# A minibinder against a TnpB family endonuclease

The starting design was a 69-residue minibinder with one strand and three helices. Its target was an RNA-guided endonuclease of the TnpB family from Bacillota, possibly just one domain of that protein.

Target sequence: MEQSFKYRIYPNKMQKEQLSNMFGCVRFVYNYYLNKRIEIYKTDKSSFGYTKCSADLTKLKKQTEYEWLNKVDSTALQSSLKNLDTALKYFFEQPKFGFPKFKSKKTHSYSYTTKYTNGNIELTNKQIKLPKLGFVKIKVSRSIQGRILSATVS

Starting binder: GKRPRYVFIRAIDPNDIDEDDLRDELRELLIQYEIEDDEDAEEEIEETFRELGSAEAEEVYREFLRDLR

Folding the sequences together gives this model.
């Protein structure tokens, strides 16, 4: 059975700055690829789904103008692309769900999700290790049993 | 800001992991290995391949390559 556990974290000053950067980057990636998928759909109707967006993002991060994307958790950026893909699939399957909207600073929920892969998330009673954030102080009220699937920071 | 910050952890009993979970995991590992050139993902790919089964894993790989092209 899948369970969700909510814990309070206590980032230091530098970690707070990195969180702000994380939130901005996931919003940017969502908007950038929403725009790109709209433009591709208008011109040739070819598929530009999640896997292609991931490949394009990897190339984008190598360009000088976008290398700041390398300073944040790449798995969080991939999750943002997956969220976009899901939103578009919902729209095409049930148009009443509405077309995905661009995110602004005022409408942005200020969260990101990183998925567990290859030991990138570690939890102890005192700290949680998160990619590109280091070990963040955490208050663990109860232990987690089972396999961690993802962490959403908000 | 003085906003409290939280982390929400999703976790699953290993016995409840199903084929769809393994397929999703393998797809994410393939992105790490093939697209992001993260060679550290290779060991987890091999483990996930064994857990999923070769026919199912090969199907995921073919879908991944098709989606990439």
């Amino acid at each position: 059975m899948e369970q969700s556990f909510k814990y309070r974290i206590y980032p230091n000053k530098m970690q707070k700055e990195q969180l702000s950067n994380m939130f901005g980057c996931v919003r940017f990636v969502y908007n950038y690829y929403l725009n790109k998928r709209i433009e591709i759909y208008k011109t040739d109707k070819s598929s530009f789904g999640y896997t292609k967006c991931s490949a394009d993002l990897t190339k984008l991060k190598k360009q000088t103008e976008y290398e700041w994307l390398n300073k944040v958790d790449s798995t969080a950026l991939q999750s943002s692309l997956k969220n976009l893909d899901t939103a578009l699939k919902y729209f095409f399957e049930q148009p009443k769900f509405g077309f995905p909207k661009f995110k602004s600073k005022k409408t942005h929920s200020y969260s990101y999700t990183t998925k567990y892969t290859n030991g990138n998330i570690e939890l102890t009673n005192k700290q949680i290790k998160l990619p590109k954030l280091g070990f963040v102080k955490i208050k663990v009220s109860r232990s987690i049993q089972g396999r961690i699937l993802s962490a959403t920071v908000s | 800001g003085k906003r409290p910050r939280y982390v929400f952890i999703r976790a699953i009993d290993p016995n409840d992991i199903d084929e769809d979970d393994l397929r999703d995991e393998l797809r994410e590992l393939l992105i790490q290995y093939e697209i992001e050139d993260d060679e550290d993902a290779e060991e987890e790919i091999e483990e996930t391949f064994r857990e999923l089964g070769s026919a199912e894993a090969e199907e995921v790989y073919r879908e991944f390559l098709r989606d990439l092209r």

All structures and binding effects described here came from structure prediction, not laboratory testing.

The binder's strand lay between two target strands, making backbone hydrogen bonds with target Q3 to I9 on one side and R147 to S154 on the other. Its helices reached target Y50, T51, Q78, T117 and N118. Each trial made several swaps in the binder and was compared with the parent sequence, the best design up to that point.

## The strand and the helices beside it

Trial 1 was R5Y+D67F. R5 had touched target I9, P11 and F23, and D67 had touched target T51. Predicted affinity decreased. Y5 traded target F23 for K16 and L19, while F67 found no steady partner. Either change could have been responsible.

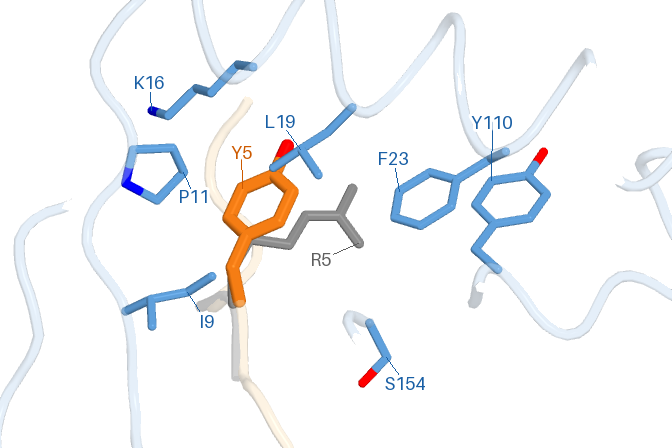
R5Y near target P11, K16, L19 and F23, with the old side chain gray, the new one orange and target residues blue. The close-ups each come from a single predicted structure, whose polar contacts are dashed; the text goes by what most predictions agree on, which may be fewer bonds.

Trial 2 made V7E+I35F. V7 had nestled among target Y7, I9, I128 and A151, and I35 against target S54 and A55. Predicted affinity was lower, and the binder could not be placed reliably. Burying a carboxylate among nonpolar groups is costly, though the bulkier F35 may also have interfered.

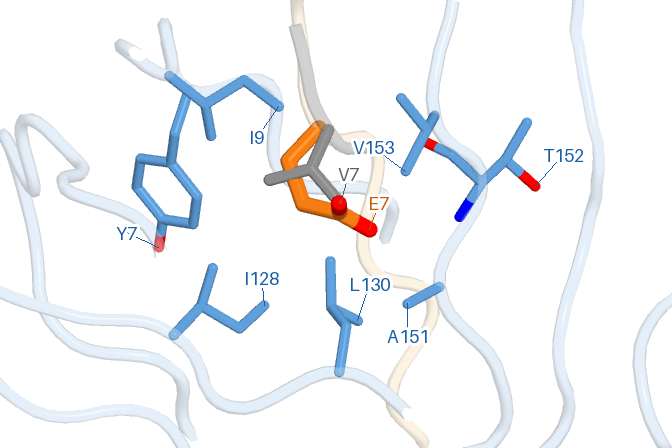
V7E among target Y7, I9, I128 and A151.

In trial 3, F8Y+A11P, F8 had rested on target K6 and A11 had paired with the backbone of target Q3. Predicted affinity decreased. Y8 kept the old contacts, whereas P11 touched target F5 and I144 but lost the pairing. Proline has no amide hydrogen to donate, which probably weakened the shared sheet.

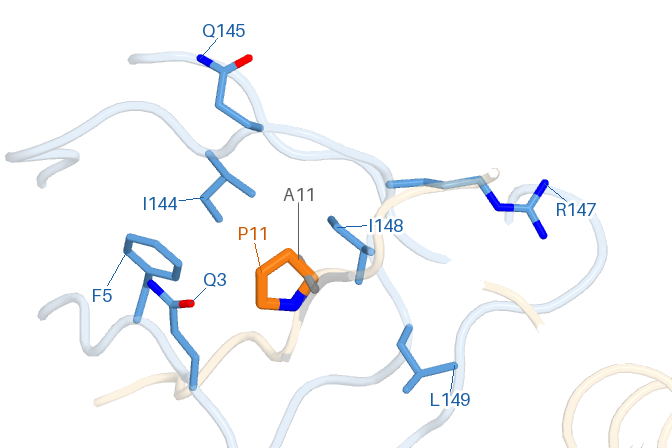
A11P beside target Q3, F5 and I144.

Trial 4 combined I12L+D40Q+L68Q. I12 had touched target E2 and L149, D40 had grazed target N118, and L68 had met target T51. The variant had lower predicted affinity. L12 lost target E2 and neither glutamine held a contact, so several small losses may have added up.

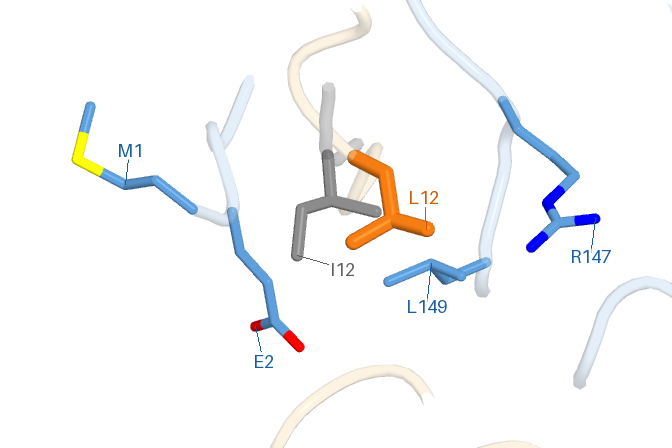
I12L near target E2, R147 and L149.

Trial 5, I31V+F64M, changed residues lying against target Y50 and T51, respectively. Predicted affinity decreased. V31 only brushed target T51, M64 had no lasting contact, and binder E28 lost its hydrogen bond to target Y50. Smaller side chains seemed to cover this helix less well.

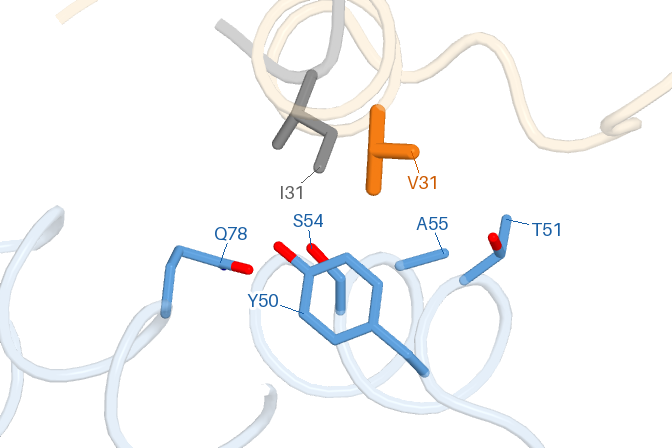
I31V facing target Y50, T51 and S54.

Trial 6 introduced I9R+Q32A+D67E. Binder I9 had sat among target Y7, I144, I148 and A151, Q32 had hydrogen-bonded to target T117, and D67 had touched target T51. Predicted affinity was far lower, with no dependable pose. A charge in the hydrophobic pocket was the likeliest cause, although it was not tested alone.

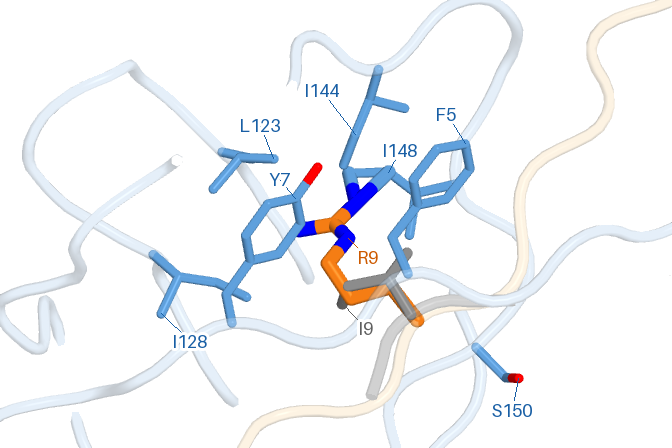
I9R among target Y7, I144 and I148.

Trial 7 was R10T+D40S. R10 had formed a salt bridge with target E2, hydrogen-bonded to S150 and leaned on L149, while D40 had skimmed target N118. Predicted affinity decreased sharply, and the pose became uncertain. Threonine lacks arginine's reach and charge, which plausibly mattered more than the peripheral swap.

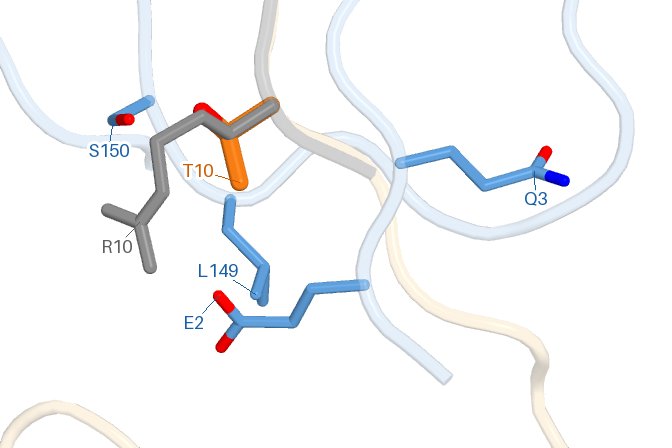
R10T near target E2, L149 and S150.

In trial 8, I31S+E36D, I31 had contacted target Y50 and E36 had hydrogen-bonded to target Q78. Predicted affinity was lower. Neither replacement kept a steady contact, and binder E28 also left target Y50. Both side chains were probably too short.

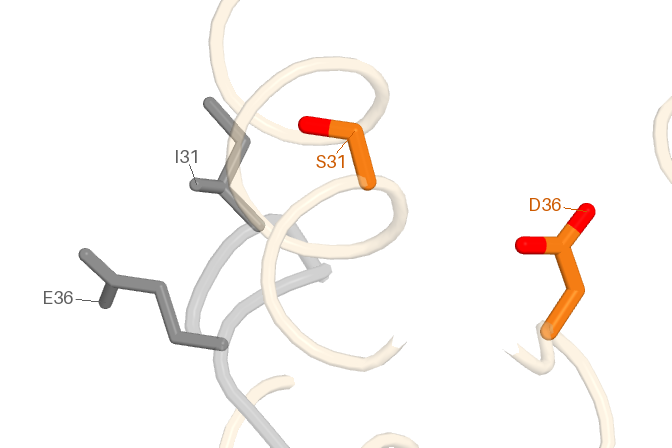
E36D and I31S, with the old binder laid onto the new pose and no target residue near enough to draw.

## The strand and its flanking loops

Trial 9 brought together V7D+F8W+D16S. V7 had occupied the nonpolar site at target I128 and A151, F8 had touched target K6, and D16 had hydrogen-bonded to the backbone of target M1. A large decrease in predicted affinity followed, and no trustworthy pose emerged. As in trial 2, an acid at position 7 was the leading suspect.

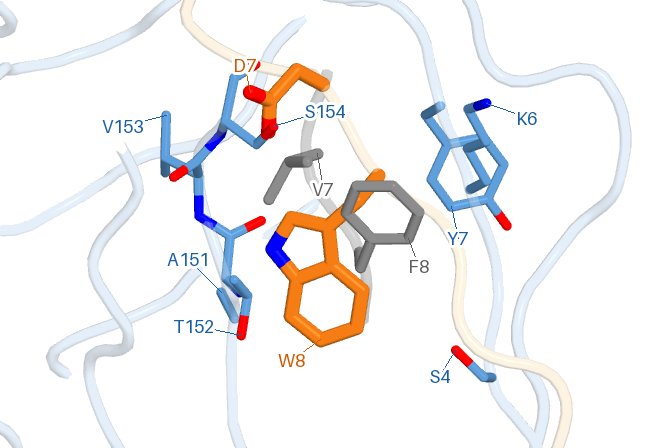
V7D and F8W near target K6, Y7 and A151, with the variant laid onto the earlier pose.

Trial 10 paired R5Y+I17L. R5 had lain by target I9, P11 and F23, and I17 against target R147. Predicted affinity was essentially unchanged. Y5 again reached target K16 and L19, and L17 preserved the old contact. In hindsight, this pointed toward D67F as the liability in trial 1.

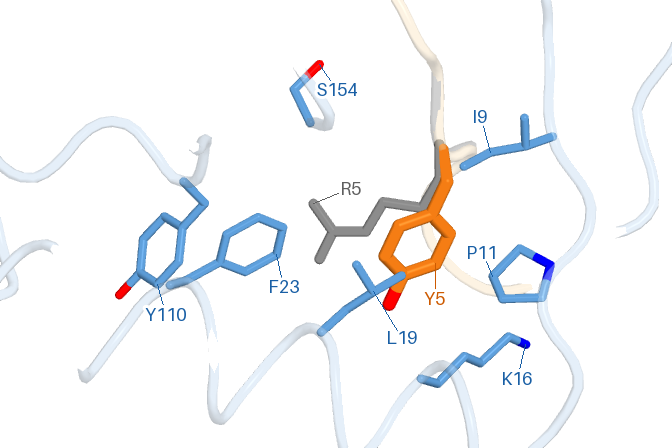
R5Y beside target I9, P11, K16 and L19.

Trial 11 was F8W+R10Q+E44Y. F8 had touched target K6, R10 had bridged to target E2, and E44 had hydrogen-bonded to the backbone of target N118. Predicted affinity decreased. W8 kept its contacts, Q10 bonded to target S4 instead of E2, and Y44 had no steady partner. Binder E25 also lost its salt bridge with target R147. The lost charge pairs offered a plausible explanation.

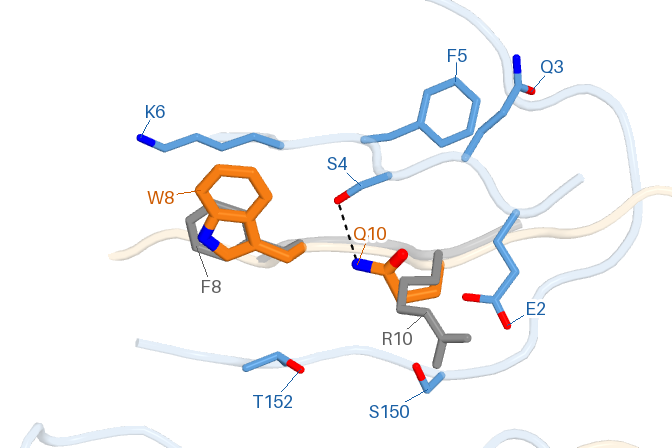
R10Q and F8W along target E2, S4 and K6.

Trial 12 made R3M+D16R. R3 had only brushed target Y110, and D16 had bonded to target M1. Predicted affinity was lower. M3 reached target K16 and binder P4 gained nonpolar contacts, but R5 lost its packing and R16 scarcely met target M1. The rearranged loop apparently did not repay those losses.

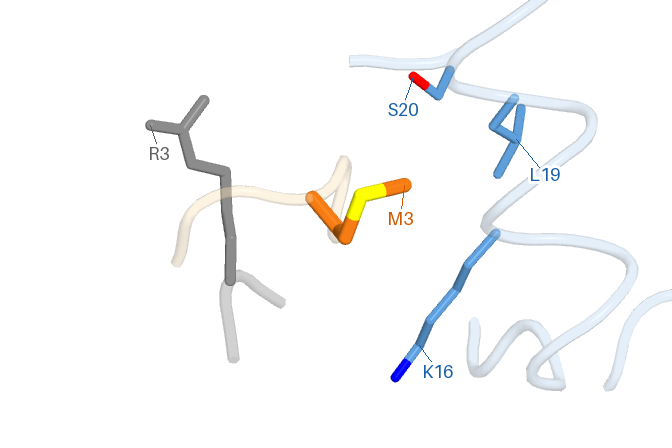
R3M near target K16, L19 and S20, with the old binder laid onto the new pose.

## The sheet surface and the first helix

In trial 13, F8E+R27Y, F8 had rested on target K6 and R27 had made no steady contact. Predicted affinity increased, and this variant became the parent sequence. E8 hydrogen-bonded to target S4, while Y27 lay against target Y50 and hydrogen-bonded to T51. Glutamate likely suited this polar face of the sheet, and tyrosine offered the helix both a ring and a hydroxyl. Their shares of the gain could not be separated.

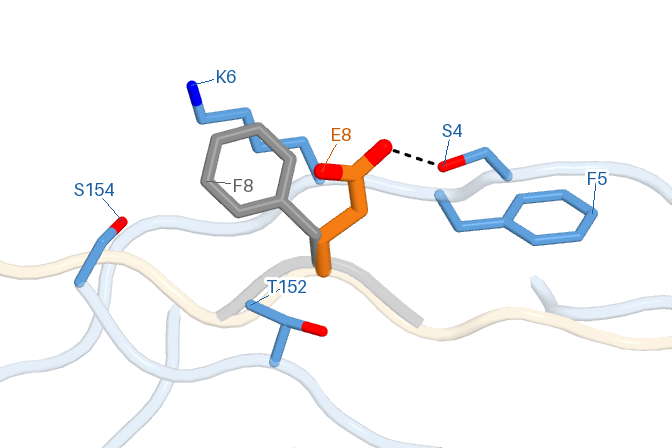
F8E beside target S4, K6 and T152.

Trial 14 applied E8D+R10Y+E36Y to that parent. E8 had bonded to target S4, R10 to target E2 and S150, and E36 to target Q78. Predicted affinity was much lower. D8 kept its hydrogen bond but packed less, Y10 could not form the salt bridge, and Y36 lost target Q78. The backbone pairing at positions 8 and 10 survived, suggesting that it was not enough without suitable side chains.

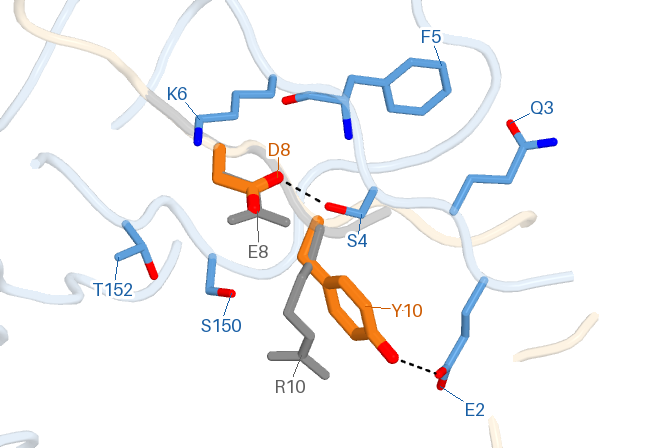
R10Y and E8D over target E2, S4 and S150.

Trial 15 was R5Y+D21L+D40S. R5 had touched target I9, P11, F23 and S154, D21 had lacked a steady partner, and D40 had grazed target N118. Predicted affinity was higher, and all three swaps entered the parent sequence. Y5 made the same contacts as in earlier trials, S40 stayed marginal, and L21 settled against target L149. Since R5Y had brought no gain before, the new leucine pairing was the likeliest contributor, though it was never isolated.

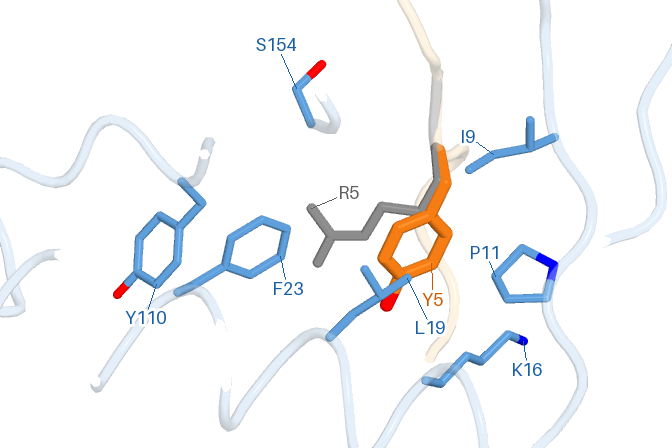
R5Y amid target P11, K16, L19 and F23.

## The outer helices and the termini

Trial 16 tried E58D+R69A. E58 had no lasting target contact, and R69 had just reached target K52. Predicted affinity held about level, so the parent stayed. D58 remained unengaged, and A69 bonded to target K52 through its backbone. Neither original side chain seemed important.

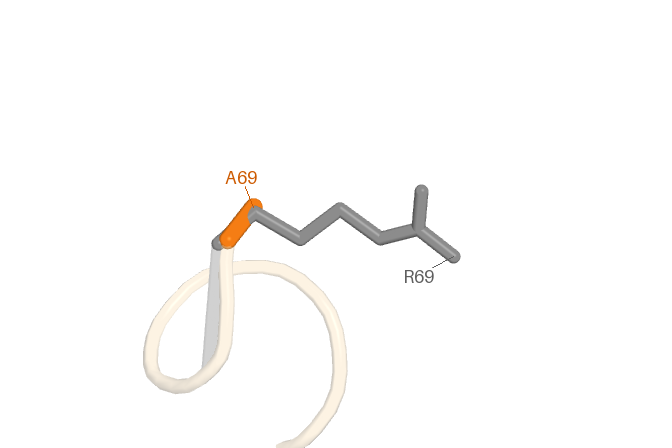
R69A, with no target residue close enough to draw.

In trial 17, E25I+E44M, E25 had formed a salt bridge with target R147, and E44 had hydrogen-bonded to target T117 and N118. Predicted affinity decreased steeply. I25 only skimmed target L149, M44 had no steady contact, and binder I17 and L21 lost their partners. Nonpolar side chains evidently could not replace these polar links.

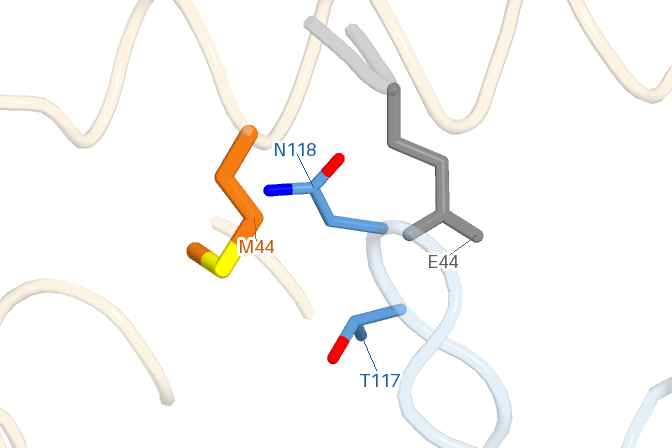
E44M near target T117 and N118, with the old binder laid onto the new pose.

Trial 18 combined P4R+E44M. P4 had lightly touched target R8 and S154, and E44 had held target T117 and N118. Predicted affinity was far lower. R4 put a positive charge beside target R8, M44 again lost its contacts, and the binder E25 salt bridge disappeared. Repulsion may have contributed, but the recurrence of E44M in two large decreases implicated that swap too.

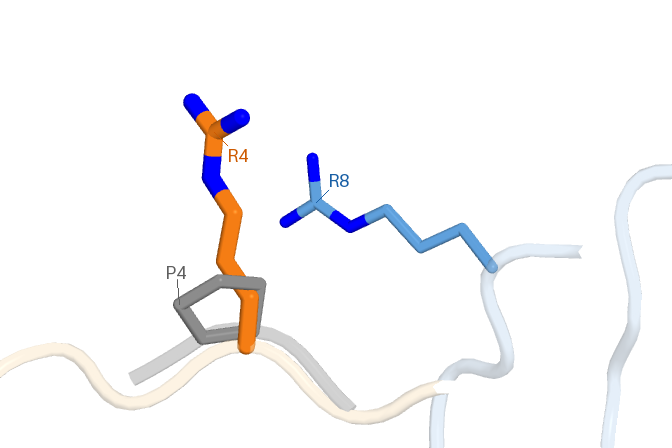
P4R next to target R8.

Trial 19 was E44D+R69G. E44 had bonded to target T117 and N118, and R69 had brushed target K52. Predicted affinity showed no clear change, and the parent was retained. D44 only grazed the target loop, and G69 made no steady contact. The E44 hydrogen bonds therefore looked dispensable. Keeping an acid there may have mattered more, but the contacts alone did not explain this.

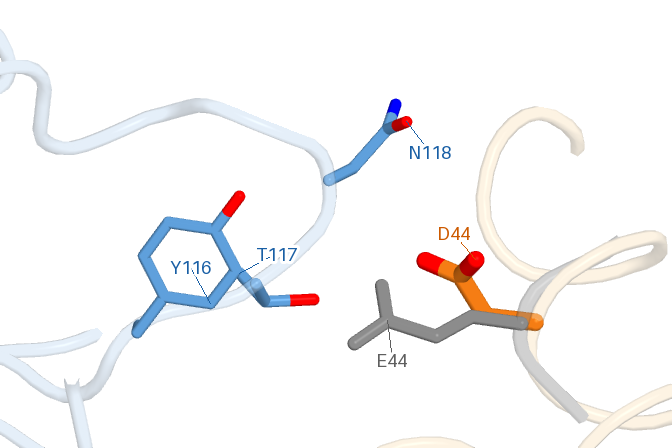
E44D near target Y116, T117 and N118.

## The whole interface

The best design came from trial 15 and carried R5Y+F8E+D21L+R27Y+D40S. Its predicted affinity was far higher than that of the start, and its interface was modelled with confidence.

Final binder: GKRPYYVEIRAIDPNDIDEDLLRDELYELLIQYEIEDDESAEEEIEETFRELGSAEAEEVYREFLRDLR

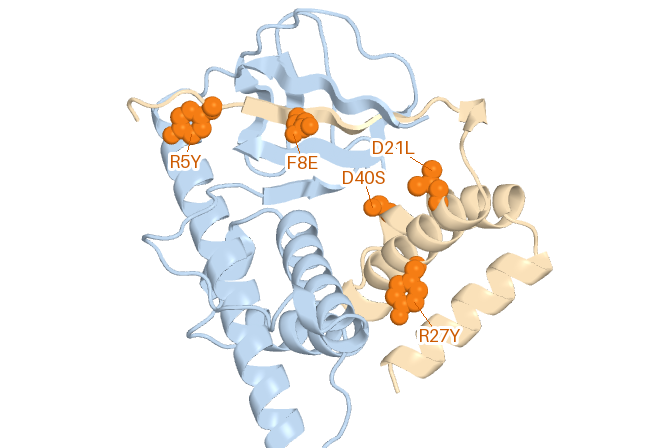
The final complex, with the target pale blue, the binder pale orange and side chains that differ from the start as orange spheres.

Because swaps always came in groups, preferences at single positions remained inferences. The predictions favored a binder strand paired on both edges, with nonpolar V7 and I9 facing target Y7, I128, I144, I148 and A151. On the opposite face they favored polar side chains: E8 toward target S4 and K6, and R10 toward target E2.

Around the strand, they favored L21 against target L149, E25 opposite target R147, and D16 at target M1. Binder Y27, E28 and I31 covered target Y50, while F64, D67 and L68 met target T51. Long, polar E36 reached target Q78, and either acid served at binder position 44, near target T117 and N118. Binder positions 5, 17, 58 and 69 tolerated the swaps tried.

The predictions argued against charges at binder positions 7 and 9, proline within the strand, replacing R10, shortening I31, nonpolar or aromatic residues at position 44, and a positive charge beside target R8.